A nanobody against bacterial ribosomal protein bL17

The target was bL17, a protein of the large subunit of the bacterial ribosome. Its site spanned helices and strands, combining a hydrophobic patch with amide, acidic and basic side chains.

Target sequence: MSDLRKLGRRTDHRNAMLRNLVQSLLENGRIITSVTRAKEAQKLAEKMITLAKRGDLHARRQALAYIYNNDVVEKLFDEYGPQYKERNGGYTRVLKMGPRRGDATEMAILELV

Starting nanobody: EVQLLESGGGEVQPGGSLRLSCAASGFTFSTYRMSWYRQAPGKQREWVSTINPRGRTSYAESVKGRFTISRDNAKNTLYLQMSSLRAEDTAVYYCATSALPPGSGYGGTFYRYWGQGTLVTVKP

Folding the sequences together gives this model.
Amino acid sequence: MSDLRKLGRRTDHRNAMLRNLVQSLLENGRIITSVTRAKEAQKLAEKMITLAKRGDLHARRQALAYIYNNDVVEKLFDEYGPQYKERNGGYTRVLKMGPRRGDATEMAILELV
Amino acid sequence: EVQLLESGGGEVQPGGSLRLSCAASGFTFSTYRMSWYRQAPGKQREWVSTINPRGRTSYAESVKGRFTISRDNAKNTLYLQMSSLRAEDTAVYYCATSALPPGSGYGGTFYRYWGQGTLVTVKP
Repeated sequence: MSDLRKLGRRTDHRNAMLRNLVQSLLENGRIITSVTRAKEAQKLAEKMITLAKRGDLHARRQALAYIYNNDVVEKLFDEYGPQYKERNGGYTRVLKMGPRRGDATEMAILELV
Repeated sequence: EVQLLESGGGEVQPGGSLRLSCAASGFTFSTYRMSWYRQAPGKQREWVSTINPRGRTSYAESVKGRFTISRDNAKNTLYLQMSSLRAEDTAVYYCATSALPPGSGYGGTFYRYWGQGTLVTVKP
């Protein structure tokens, strides 16, 4: 019973963190996080950009279900969709920064190309 | 402190040209994406163009072929060359970026910065 609840809380926390990272990336164009988180957020962010390139109602609904901030969704569809229209994948890159002080976690910049 | 200051706006005839400038300070300009936006009276602000640190450019469909974005990293200046201007191009033009303030370490927060804008008016 308690073990299942602990697993569920970790998954919910991780999913919420990834959604916030994707939203921050799309809002700001760059984020700094761990290499692991950057690579996970990268996959989700590129999925969002692919939805924006389609631009149909279904794609917009999918993005609204994931991204909390509607202004970021509008930016995604109005700016990034057209910006990457002629590009097939590779909308982001991960640039490694090396370990942070304290716990030696490998850090990275995730940014839009 | 991060500052963006647009200039070069003015009145022009249809078919005319203007060059807008955005002087940037307070951040490492050469490493950030820079964008132009515009806002016509009574309308929402709209994206015009973006240039990334490596020089890749992109444009809204309404301005493609007429506007050229460029940057001079040595002068910390963003440009928008506008040509073949039309009445619908009348707007306040803003430069914008999201940047980390100097002195931010790991976990620093990116902030969205806007200039005060420069007015472009295209008249008959």

Residues were numbered sequentially along each chain, without an antibody numbering scheme. The target's helices presented N28, E79, Q83 and Y84, its strands R30, I31, I32, R93 and M107, and its loops R87 and V113. All structures and effects on binding were computed, so they are plausible estimates and not measurements. Each variant was compared with the reference, the best design up to that point, initially the starting nanobody.

R33N, in CDR1, was predicted to be deleterious. The arginine had formed a hydrogen bond to target Q83, and with asparagine the nanobody could not be placed reliably. The shorter side chain probably lacked the necessary reach.

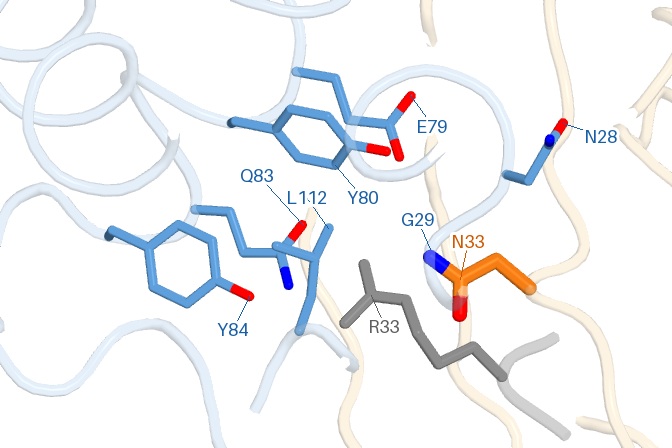
R33N near target E79, Q83 and Y84, with the old side chain in gray, the new one in orange and target residues in blue. Dashes in these pictures mark polar contacts in a single prediction; a bond that most other predictions lack is treated as absent in the text.

S58L, in CDR2, came out behind in the prediction. Serine had rested against target Q83, whereas leucine left the binding mode uncertain. A larger, nonpolar group may have fitted poorly beside this amide.

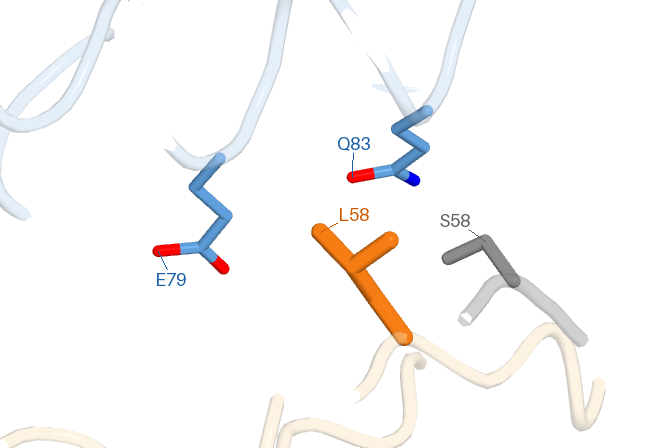
S58L beside target E79 and Q83.

The CDR2 substitution R56D was predicted to be neutral. Arginine had faced the like charge of target R87, and aspartate formed a salt bridge with it. However, binder R54 now approached R87 and binder F110 lost contact with target N28, perhaps offsetting the benefit. The starting design remained the reference.

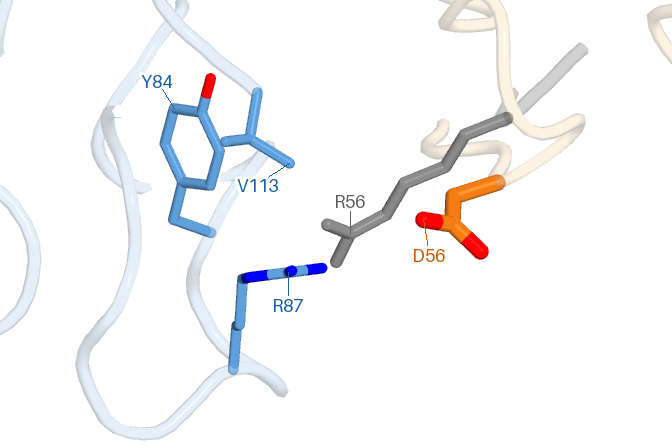
R56D with target Y84, R87 and V113.

R33K/L100I, in CDR1 and CDR3, gave a predicted loss. R33 had bonded to target Q83 and L100 had grazed target I32, but the variant had no dependable orientation on the target. Lysine kept the charge without arginine's broad hydrogen-bonding group, although the effects of the two substitutions could not be separated.

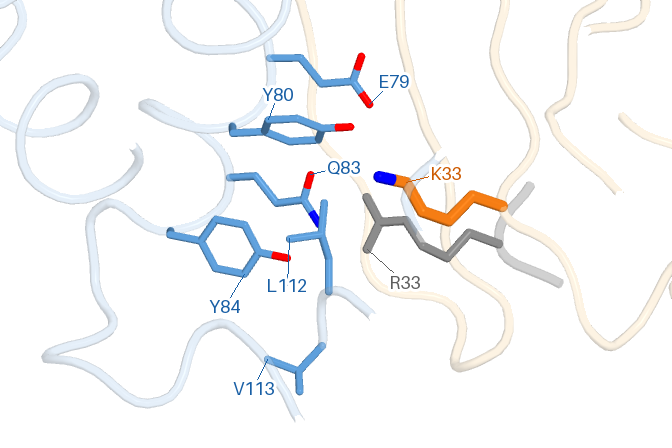
R33K among target Q83, Y84, L112 and V113.

With Y32N, in CDR1, the modelled interface improved, and this variant became the reference. Tyrosine had lain against target R30, whereas asparagine formed a hydrogen bond to it. A compact amide able to accept a bond from arginine plausibly suited the position better than a ring. Binder L100 also settled against target I32, and binder Y106 bonded to the backbone of target M97.

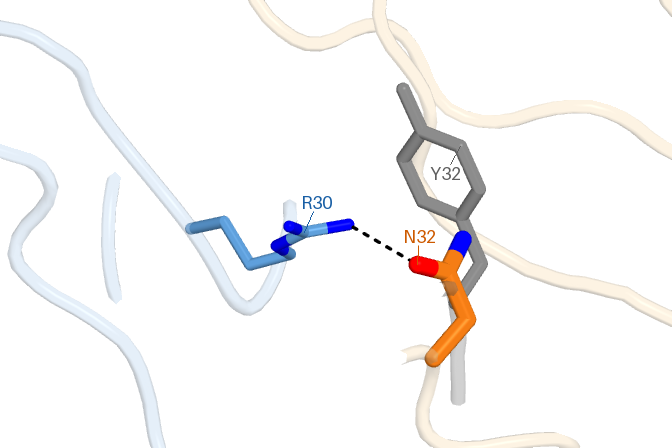
Y32N next to target R30.

P53R, in CDR2, was expected to enhance affinity and was carried forward. Proline had made no lasting contact, while arginine lay along target R93 and formed a salt bridge with target E111. Arginines can stack despite their shared charge, and the added contacts apparently outweighed the repulsion.

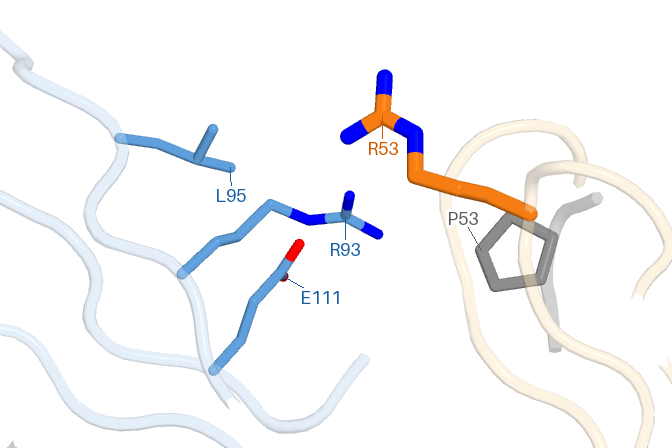
P53R with target R93, L95 and E111.

A predicted loss followed S98N in CDR3. Serine had bonded to the backbone of target N28 and, through its own backbone, to target R30. Asparagine kept the first bond and pressed against N28, but gave up the second. The larger residue may have shifted a closely fitted stretch of the loop, and serine was retained.

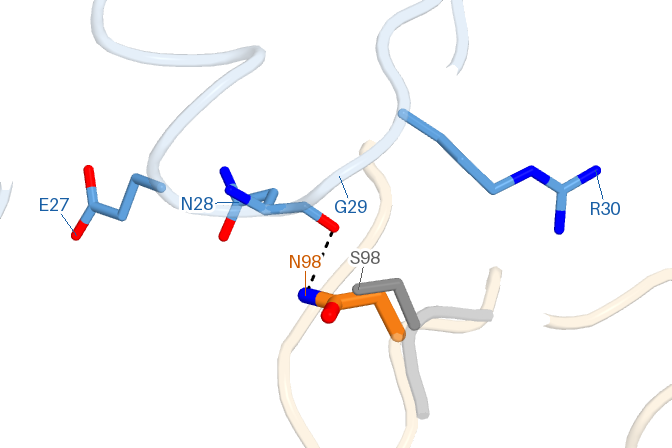
S98N alongside target E27, N28, G29 and R30.

G108Y, also in CDR3, came out ahead in the prediction and entered the reference. Glycine had only brushed target I32, whereas tyrosine covered both I32 and M107. Burying these nonpolar target side chains probably helped, even though binder L100 lost its own contact with I32.

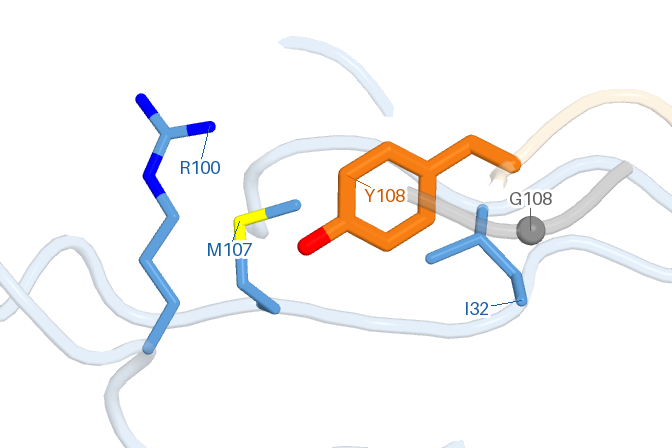
G108Y with target I32, R100 and M107.

R54T, in CDR2, was expected to reduce affinity. The arginine had been close to the positive charge of target R93, and threonine made no persistent contact. Removing an apparent repulsion was therefore insufficient, and the contacts did not explain the loss.

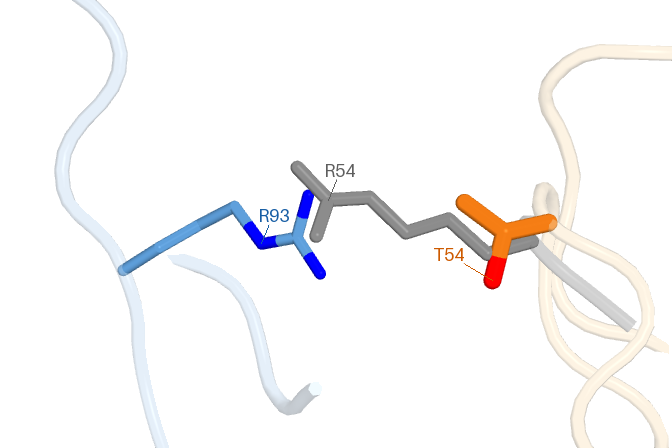
R54T near target R93.

The modelled interface deteriorated sharply with Y106F in CDR3. In this comparison neither ring held a stable contact with the target, so the cost of removing the hydroxyl had no direct explanation. Binder R33 lost hydrogen bonds to target Y84 and the V113 backbone, and binder S98 lost one to target N28, suggesting an indirect effect on how the loops were seated.

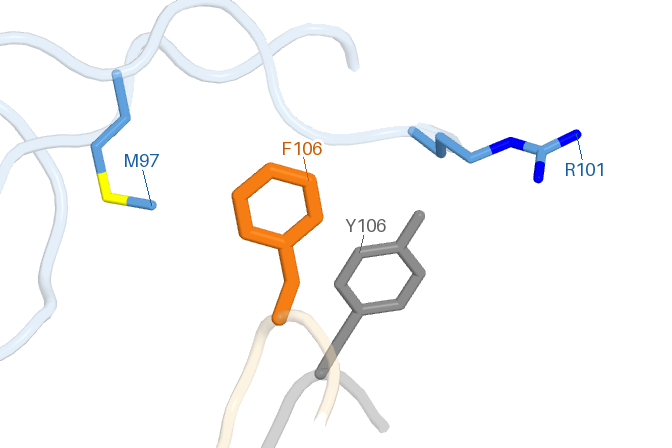
Y106F with target M97 and R101.

The CDR2 pair R54E/R56D was predicted to be beneficial and gave the new reference. Two arginines near like charges became acids in salt bridges, E54 with target R93 and D56 with target R87, although binder R53 lost its bridge to target E111. Charge complementarity was the likely reason for the gain. R56D had been neutral in an earlier background and R54E was not tried alone, so neither could take sole credit.

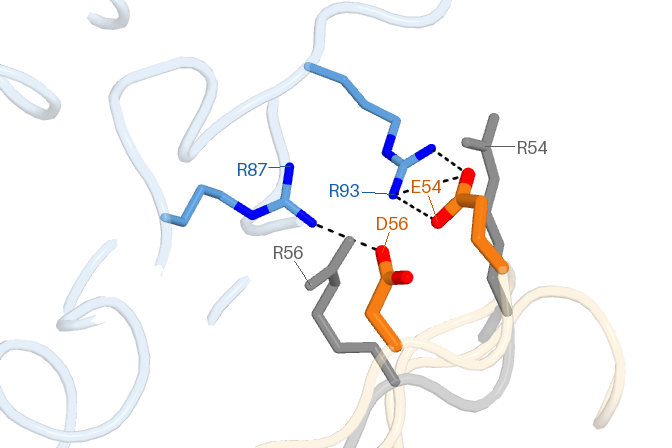
R54E/R56D facing target R87 and R93.

F110W, in CDR3, fell behind in the prediction. Tryptophan touched the same target residues as phenylalanine, namely R30, I31, I32 and I109. Contacts between binder S98 and target R30, and between binder R112 and target N28, disappeared, so the larger ring may have displaced its neighbours.

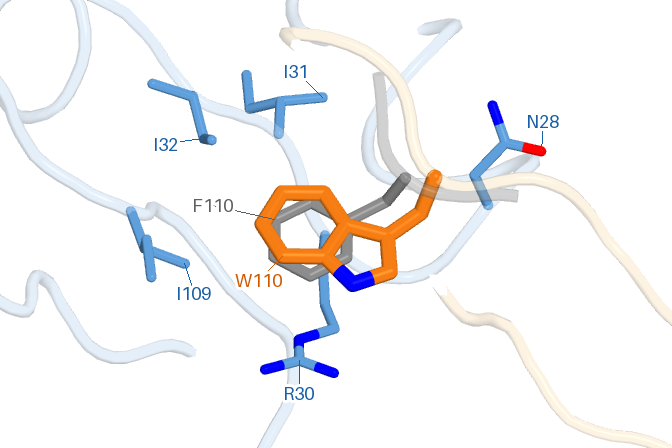
F110W against target R30, I31, I32 and I109.

R112Y, in CDR3, left predicted affinity essentially unchanged and was not adopted. Arginine had leaned on target N28 while lying near the like charge of target K75, and tyrosine scarcely reached either. Lost packing and relieved repulsion may have cancelled out.

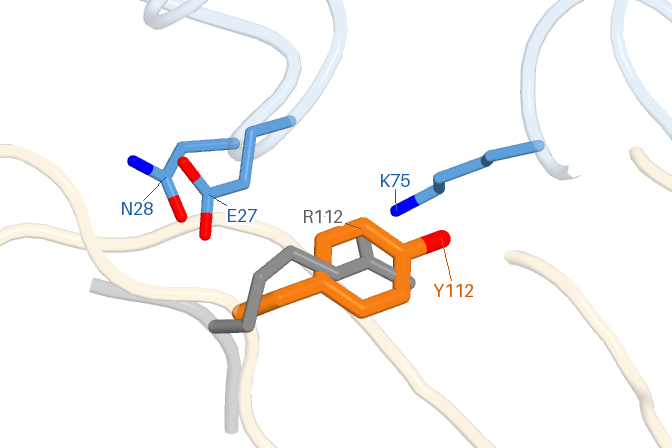
R112Y near target E27, N28 and K75.

In CDR2, R53L was predicted to be deleterious. Leucine made only glancing contact with target R93, against which arginine had packed, and binder R33 lost its bond to target Y84. Because the reference already lacked the bridge to target E111, the value of R53 seemed to lie at least partly in its reach and packing.

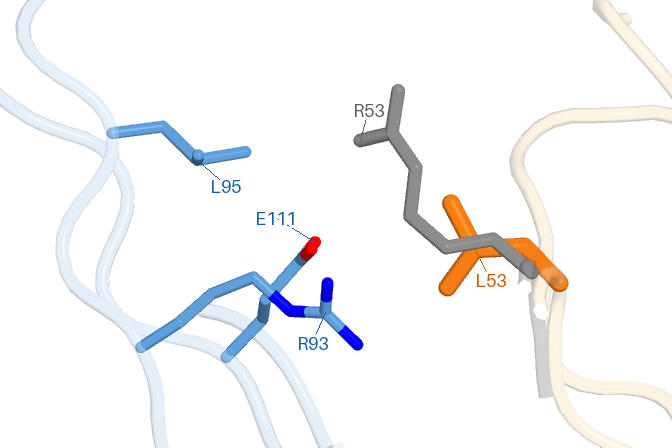
R53L with target R93, L95 and E111.

F110L brought a predicted loss. Leucine preserved this CDR3 position's contacts with target R30, I31 and I32 but no longer reached I109, and binder R112 parted from target N28. Together with the tryptophan variant, this suggested a patch best matched by the size and shape of phenylalanine.

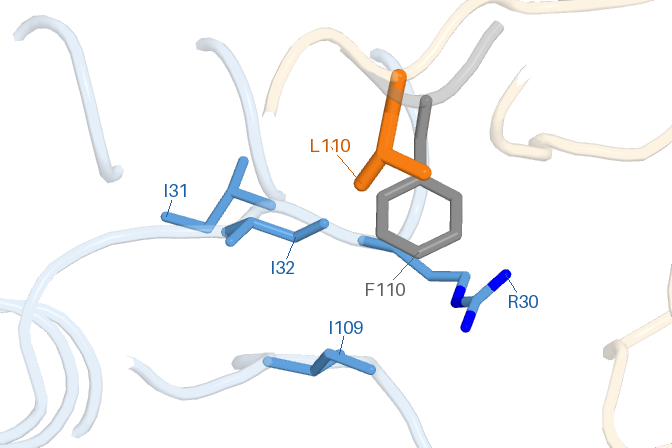
F110L beside target R30, I31, I32 and I109.

R33V, in CDR1, was expected to reduce affinity greatly. In the reference, arginine bonded to target Q83, Y84 and the V113 backbone while resting on L112. With valine no reliable complex emerged, presumably because a short nonpolar side chain could supply none of these hydrogen bonds.

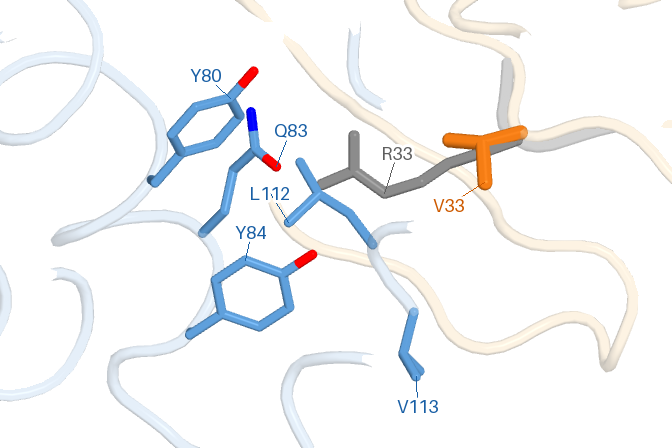
R33V laid onto the earlier design's pose, with target Y80, Q83, Y84, L112 and V113.

The best design overall carried Y32N/P53R/R54E/R56D/G108Y. It came out far ahead of the start in the prediction, with a confidently modelled interface.

Final nanobody: EVQLLESGGGEVQPGGSLRLSCAASGFTFSTNRMSWYRQAPGKQREWVSTINREGDTSYAESVKGRFTISRDNAKNTLYLQMSSLRAEDTAVYYCATSALPPGSGYGYTFYRYWGQGTLVTVKP

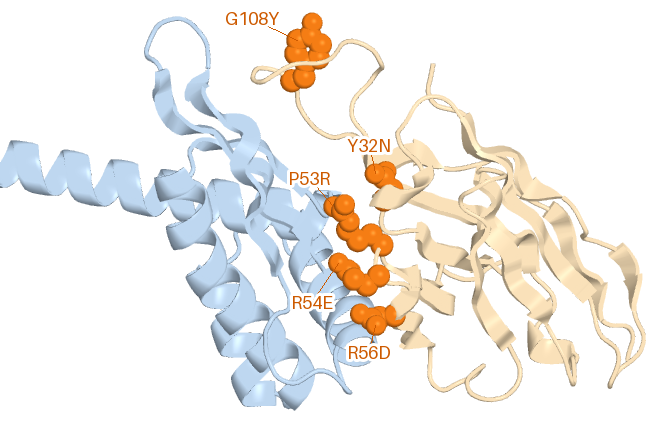
The final complex, with the target in pale blue, the binder in pale orange and side chains that differ from the start as orange spheres.

Against this target, the predictions favored arginine at binder position 33, reaching target Q83, Y84 and V113, with framework Y37 and W47 set against the helix bearing target E79. They favored compact polar residues at close approaches: N32 at target R30, S58 at target Q83, and S98 at target N28 and R30. In CDR2, they preferred acids at 54 and 56 together, opposite target R93 and R87, while keeping R53 packed along R93.

In CDR3, the hydrophobic patch around target I31, I32 and I109 was best served by phenylalanine at 110. Tyrosine was preferred at 108, although its packing was not among the final design's steady contacts, and at 106, where it finally lay against target R100. The predictions argued most strongly against valine at 33 and loss of the Y106 hydroxyl. They also disfavored the other replacements of R33, larger residues at 58 and 98, leucine at 53, threonine at 54, and either a larger or a smaller side chain at 110.